The target was the flagellar protein FlgN from Sphingomonadales, possibly a single domain of it.

Target sequence: MSTTHETIAGQVGTLLHKLEMLIDEAVSCGAELTAALPRARVEAKLPAVVGQHSLDTLSEAVQSLVAARRQTVATHKHLDKVRELMGLPVISFGEESPKPDDKVFTTGAARTDHLRIAA

Starting binder sequence: MSEEEEIIEEIIELFEAMLERLEEIEKALESKGVGDVFSLKRVEAMIEIVRELLEFFRRLLEEVKREREQ

Modelled complex:
């Protein structure tokens, strides 16, 4: 294992974390818009056709973002195997940035799995 | 092919599929104006990140293959 691989693996972890954050932010934004559009149409007493194309586009985008999220989660298993096979430390992929917050969140351990969904 | 190569190729395939999805979303958002500026910028940032990850894993795959050709 070369030092170059370890340095790049740390960069992979940082990039993957940022990607996961961006996906979740986009899904949240899409869901908020999807809820707001039909409510605004009803409140404005506009015809039902108003905003249908936008709703179609948002629905497809959110579905595709959730699929991308699923694929991102799937990469963790593959990255874990690559890390193990190449002898890299556990902190090389996907976990370097958020770990200090885990101690603040859950020092007692056994009962902490209900809110700590890692991507 | 080694187990390492197989797993790295699977990672590449996952990110290639993800890139294709993100590019489709980008095109849809551009053509409609639906997801205002901040949503489109997020998708563009995701695309750049996926491209960088693909570059990394493609280089890693080449390194592993070269080590095996001895």
């Amino acid at each position: 294992m070369s030092t170059t691989h370890e340095t790049i693996a740390g960069q992979v972890g940082t990039l993957l974390h940022k990607l996961e954050m961006l996906i979740d932010e986009a899904v949240s934004c899409g869901a908020e818009l999807t809820a707001a559009l039909p409510r605004a149409r009803v409140e404005a007493k506009l015809p039902a056709v108003v905003g249908q194309h936008s709703l179609d586009t948002l629905s497809e985008a959110v579905q595709s973002l959730v699929a991308a999220r699923r694929q991102t989660v799937a990469t963790h298993k593959h990255l874990d195997k690559v890390r193990e096979l190449m002898g890299l430390p556990v902190i090389s992929f996907g976990e370097e940035s958020p770990k200090p917050d885990d101690k603040v969140f859950t020092t007692g351990a056994a009962r902490t799995d209900h809110l700590r969904i890692a991507a | 092919m080694s187990e390492e190569e197989e797993i790295i190729e699977e990672i590449i395939e996952l990110f290639e599929a993800m890139l294709e999805r993100l590019e489709e979303i980008e095109k849809a958002l551009e053509s409609k104006g639906v997801g205002d500026v901040f949503s489109l910028k997020r998708v563009e940032a995701m695309i750049e990140i996926v491209r960088e990850l693909l570059e990394f894993f493609r280089r890693l795959l080449e390194e592993v293959k070269r080590e095996r050709e001895q």

All structures and binding effects here are model predictions, and experiments might show something different.

The first round introduced I25A, and the binder was predicted to bind more readily. In the binder's first helix, Ile25 had packed against the target's Ala61, Ser64 and Leu65. Alanine gave up Ser64, while the binder's Leu22 and Leu29 reached the target's Ala68 and Ala61, respectively. The smaller side chain probably let the helices settle closer together. This design became the template.

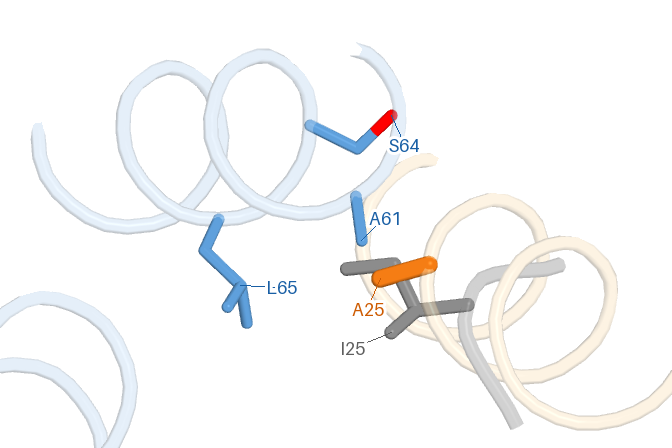
I25A beside the target's Ala61, Ser64 and Leu65, with the old side chain in gray, the new one in orange and target residues in blue. Here and below, any dashes link polar atoms that lie close in one sampled model; the discussion ignores those that don't recur across predictions.

Following R21F, predicted binding was weaker, so the template stayed. Arg21, in the first helix, had lain against the target's Ser64, Ala67 and Ala68, and phenylalanine traded Ser64 for Gln71. A rigid ring may suit this partly polar surface less well than a flexible, charged chain.

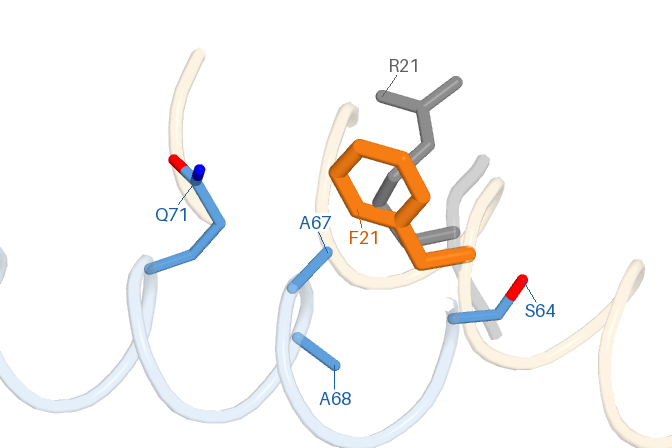
R21F with the target's Ser64, Ala67, Ala68 and Gln71.

V34F brought no appreciable change in predicted binding and was not kept. Val34, in the loop between the binder's helices, touched the target's Ser54 and Thr57. Phenylalanine also reached Leu58, so there seemed to be room for a ring but little reward for it.

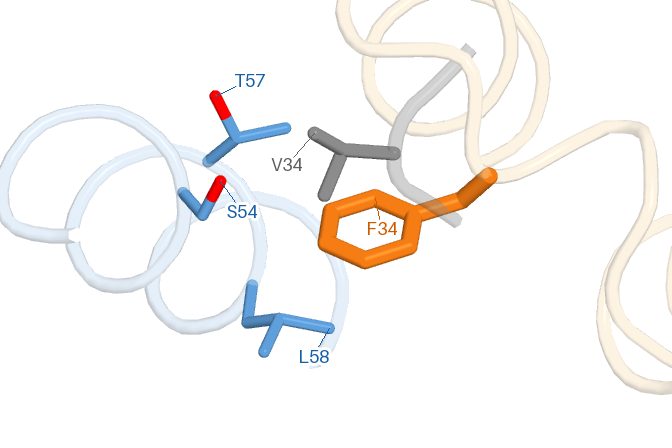
V34F with the target's Ser54, Thr57 and Leu58.

If tested, R42A would be expected to fall behind the template, and it was dropped. From the second helix, Arg42 had stretched across the target's Leu22, Glu25 and Ala26, forming a salt bridge with Glu25. Alanine only grazed Leu22. Packing and charge disappeared together, so this round alone could not say which mattered.

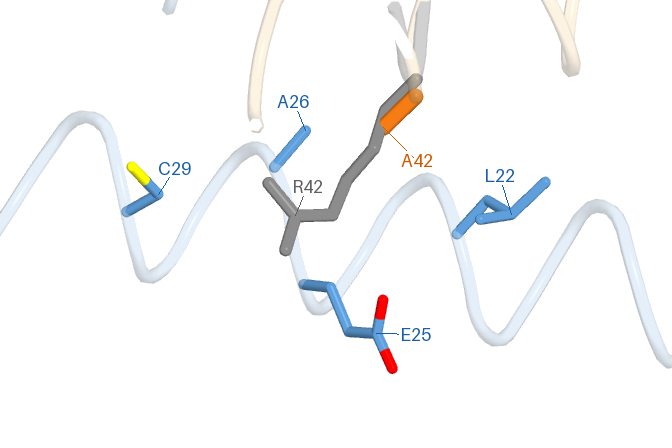
R42A with the target's Leu22, Glu25, Ala26 and Cys29.

With L53Y, the binder was predicted to bind far less readily, and the mutation was discarded. Leu53, in the second helix, had rested on the target's Val12 and Leu15. The variant could not be placed reliably on the target, leaving no contacts to compare. Plausibly, tyrosine was too bulky and polar for this hydrophobic site.

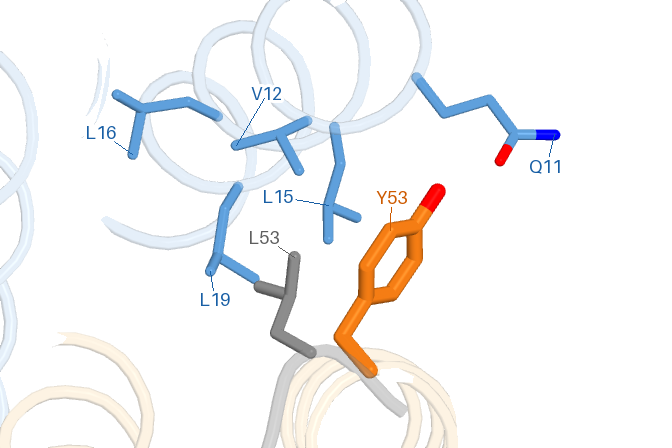
L53Y with the target's Gln11, Val12, Leu15, Leu16 and Leu19.

After I7T, the binder was predicted to bind more strongly. Threonine, in the first helix, kept isoleucine's contacts with the target's His78, Lys81 and Val82, and the binder's Glu3 gained packing and a salt bridge with that lysine. A smaller, more polar residue may have suited these polar neighbors and eased the pairing of charges. The template now carried I7T/I25A.

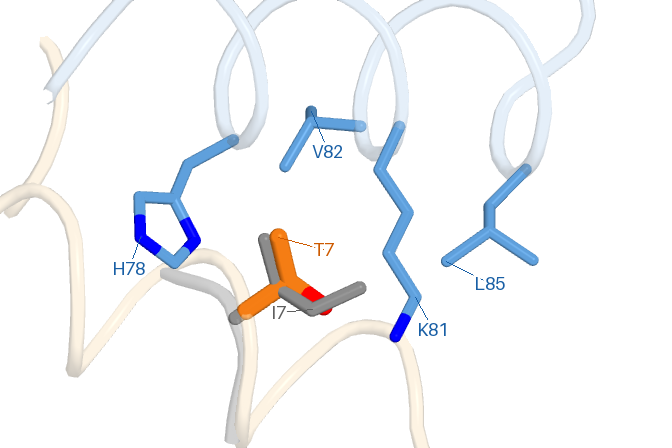
I7T with the target's His78, Lys81, Val82 and Leu85.

I8F gave a much worse predicted binder and was rejected. Ile8, in the first helix, had only brushed the target's Val82 and Met86, whereas phenylalanine packed on both. The binder's Leu14 gained the target's His78, but its Leu60 lost Met86 and its Glu63 lost a hydrogen bond to the target's His5. The ring appeared to crowd the end of the second helix away.

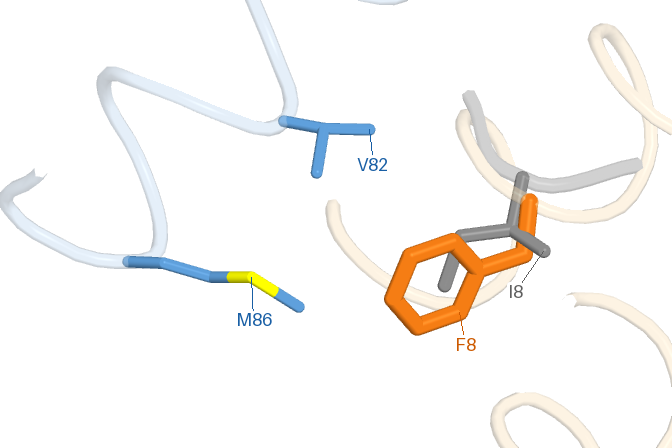
I8F with the target's Val82 and Met86.

In a test, F15Y should finish about level with the template, which was retained. Both rings packed from the first helix onto the target's Thr75. The binder's Met18 gained the target's Leu19, while its Met46 lost the target's Leu65. The added hydroxyl seemed tolerated but found no hydrogen-bond partner on the target.

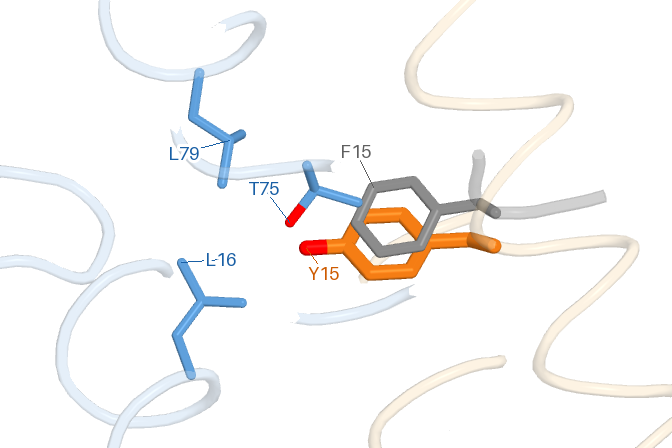
F15Y with the target's Leu16, Thr75 and Leu79.

Carrying A25N, the binder was expected to bind far less readily, so alanine stayed. Asparagine hydrogen-bonded to the backbone of the target's Ala61 and touched Ser64, but gave up Leu65. The binder's Arg21 and Leu22 both lost the target's Ala68, and its Glu24 lost a hydrogen bond to Ser64. As alanine had also beaten isoleucine, this position seemed to need a small side chain, and the polar amide probably added a cost to bury.

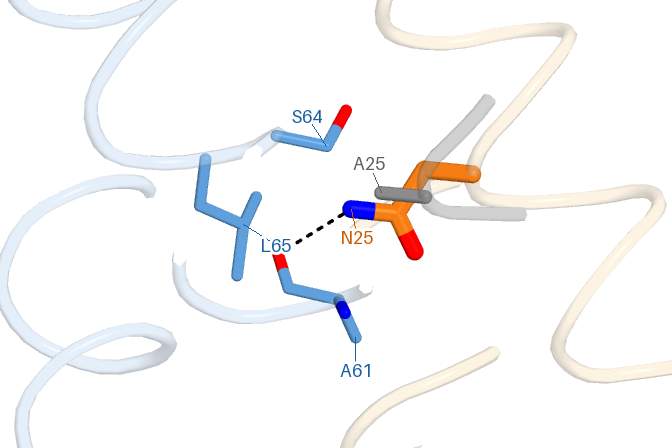
A25N with the target's Ala61, Ser64 and Leu65.

Following L29I, modelled binding weakened, and leucine was retained. Both residues packed from the first helix onto the target's Ala61, so the contacts did not explain the loss. Isoleucine branches nearer the backbone, which may have fitted this helix less comfortably.

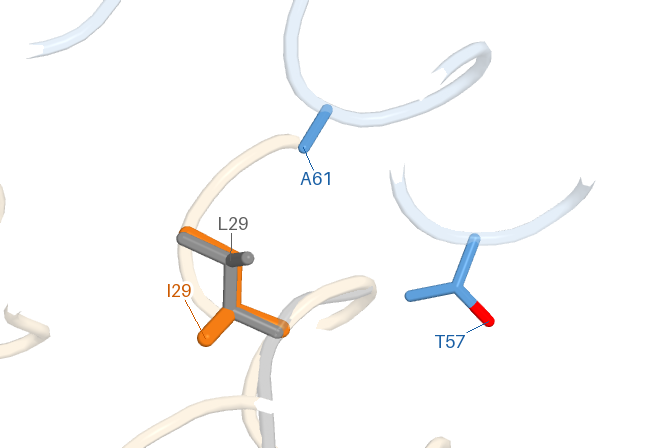
L29I with the target's Thr57 and Ala61.

M18V made a better binder in the prediction. Met18, midway along the first helix, had touched the target's Ala68, Gln71 and Thr72. Valine let go of Ala68 but kept the others, including a backbone hydrogen bond with Gln71. The contacts offered no clear reason for the gain, though a compact side chain may have fitted more snugly. The template became I7T/M18V/I25A.

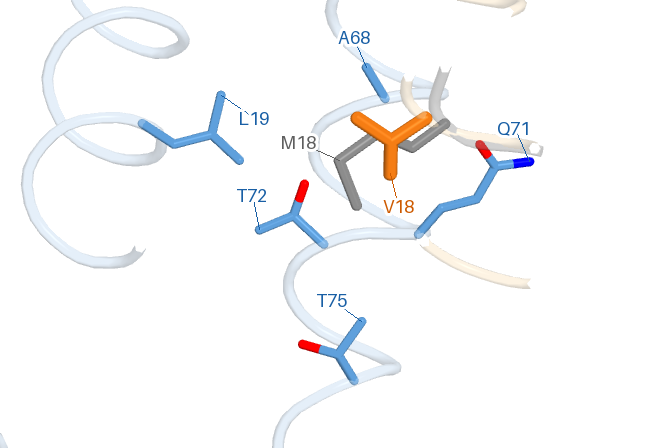
M18V with the target's Leu19, Ala68, Gln71, Thr72 and Thr75.

If tested, A45L would be expected to roughly match the template, and it was not adopted. Ala45, in the second helix, had scarcely reached the target's Leu22, while leucine packed against it. The extra contact perhaps added little because the binder's Arg42 and Met46 already covered that residue.

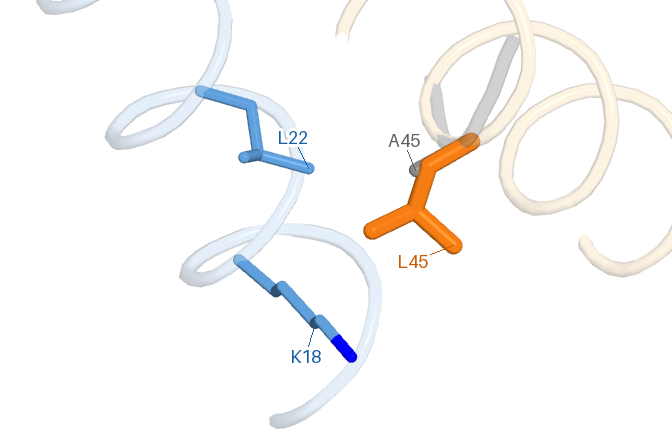
A45L with the target's Lys18 and Leu22.

With R42L, the binder was predicted to bind much as before, so arginine stayed. Leucine still packed on the target's Glu25 and Ala26, but lost Leu22 and the salt bridge. The binder's Met46 and Leu60 also lost the target's Leu65 and His5, respectively. Since alanine had done worse here, enough bulk to reach the target seemed more important than charge.

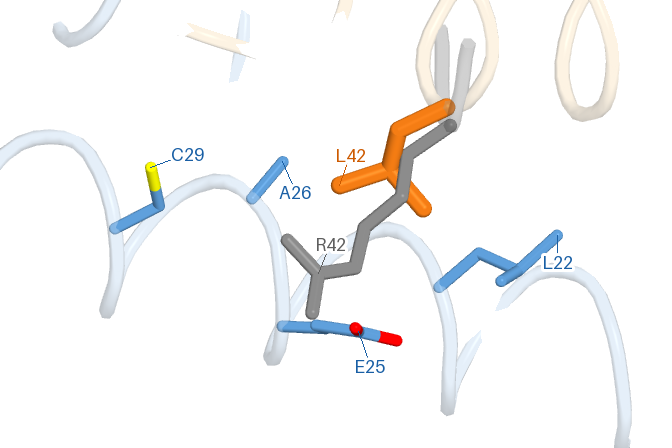
R42L with the target's Leu22, Glu25, Ala26 and Cys29.

After E30K, predicted binding was about as strong as before, and the template stood. At this position late in the first helix, neither glutamate nor lysine made lasting contact with the target, which probably explained why reversing the charge mattered so little.

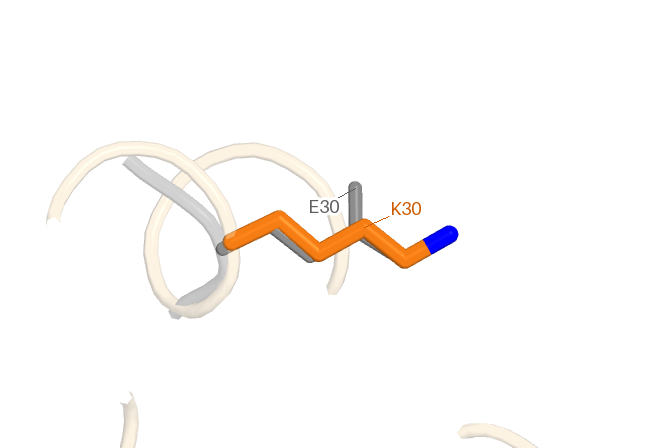
E30K, with no target residue near enough to be drawn.

S39L produced no real change in computed binding and was left out. Ser39, early in the second helix, had no persistent target contact. Leucine reached the target's Ala26 and Cys29, and the binder's Ala25 regained the target's Ala61. However, the binder's Arg42 stopped packing on the target's Leu22, Glu25 and Ala26, so gains and losses may have cancelled.

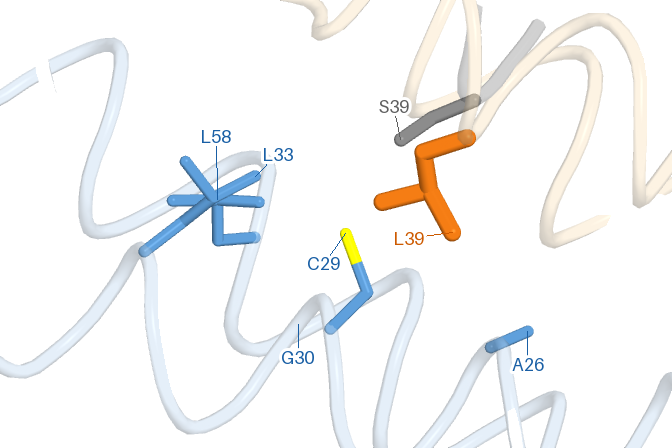
S39L with the target's Ala26, Cys29, Gly30, Leu33 and Leu58.

In a test, F15I should land far behind the template, and it was set aside. Phe15 now touched the target's Leu16 and Thr75, but isoleucine kept only Thr75. The binder's Ile11, Leu14 and Met46 lost the target's Leu79, Thr75 and Leu65, respectively, although its Leu14 and Ala25 picked up the target's His78 and Ala61. Given that tyrosine had been tolerated, a large aromatic ring seemed to support the surrounding packing.

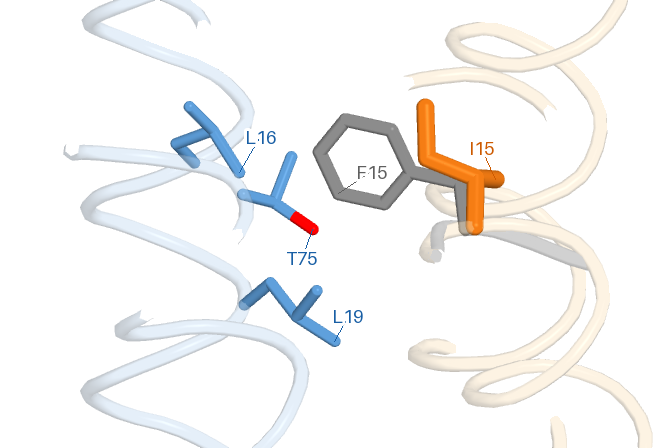
F15I with the target's Leu16, Leu19 and Thr75.

Carrying E10K, the binder was expected to bind about as readily, and the template was unchanged. Glu10, in the first helix, had both packed on and hydrogen-bonded to the target's His78. Lysine preserved only the packing, suggesting that the hydrogen bond contributed little.

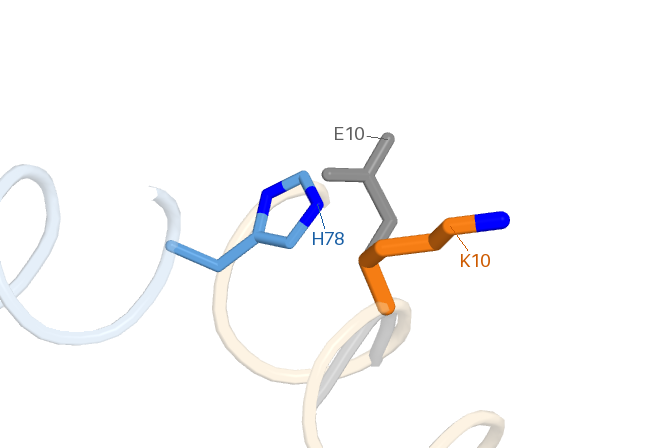
E10K with the target's His78.

Following F56I, modelled binding held about steady, and phenylalanine was kept. From the second helix, Phe56 had covered the target's Ile8 and Val12. Isoleucine held only Val12, and the binder's Leu60 lost the target's His5. A smaller hydrophobic residue apparently sufficed here.

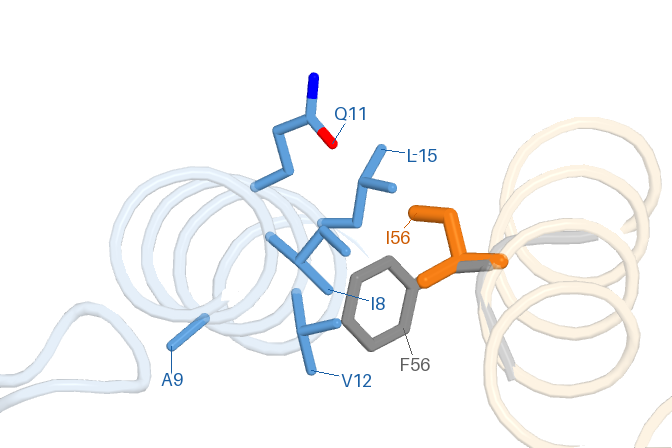
F56I with the target's Ile8, Ala9, Gln11, Val12 and Leu15.

The best design overall carried I7T/M18V/I25A. It was predicted to bind far better than the starting binder, with a confidently modelled interface.

Final binder sequence: MSEEEETIEEIIELFEAVLERLEEAEKALESKGVGDVFSLKRVEAMIEIVRELLEFFRRLLEEVKREREQ

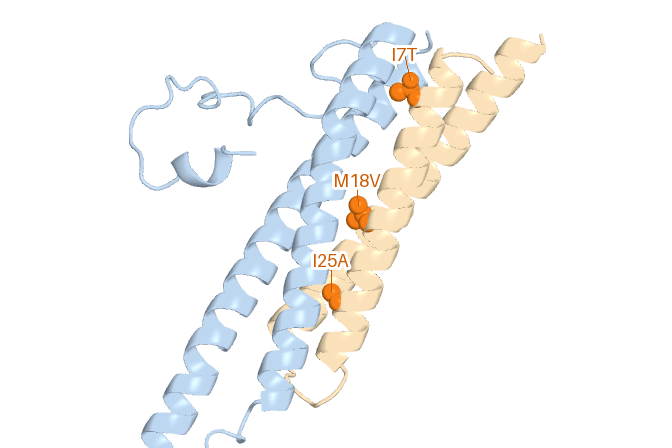
The final complex, with the target in pale blue, the binder in pale orange and side chains that differ from the start as orange spheres.

The predictions favored compact side chains at three points along the binder's first helix: threonine at 7 against the target's His78, Lys81 and Val82, valine at 18 against Gln71 and Thr72, and alanine at 25 against Leu65. Smaller was not always better, however. Binder position 15 needed an aromatic ring near the target's Thr75, while arginine was preferred to phenylalanine at 21 and leucine to isoleucine at 29.

The binder's second helix supplied a hydrophobic face, with Met46, Ile49, Val50, Leu53, Phe56 and Phe57 covering a strip that included the target's Val12, Leu15, Leu19 and Leu22. Of these binder positions, only 53 and 56 were varied: the predictions favored leucine at 53 and accepted phenylalanine or isoleucine at 56. Position 42 needed enough reach to pack on the target's Glu25 and Ala26, which either arginine or leucine provided.

The changes most to avoid were rings at binder positions 8 and 53, asparagine at 25 and loss of the ring at 15. Extra bulk at 34, 39 or 45 and charge reversals at 10 or 30 brought no predicted benefit. Overall, the predictions favored a close fit of both helices over added contacts that disturbed their neighbors.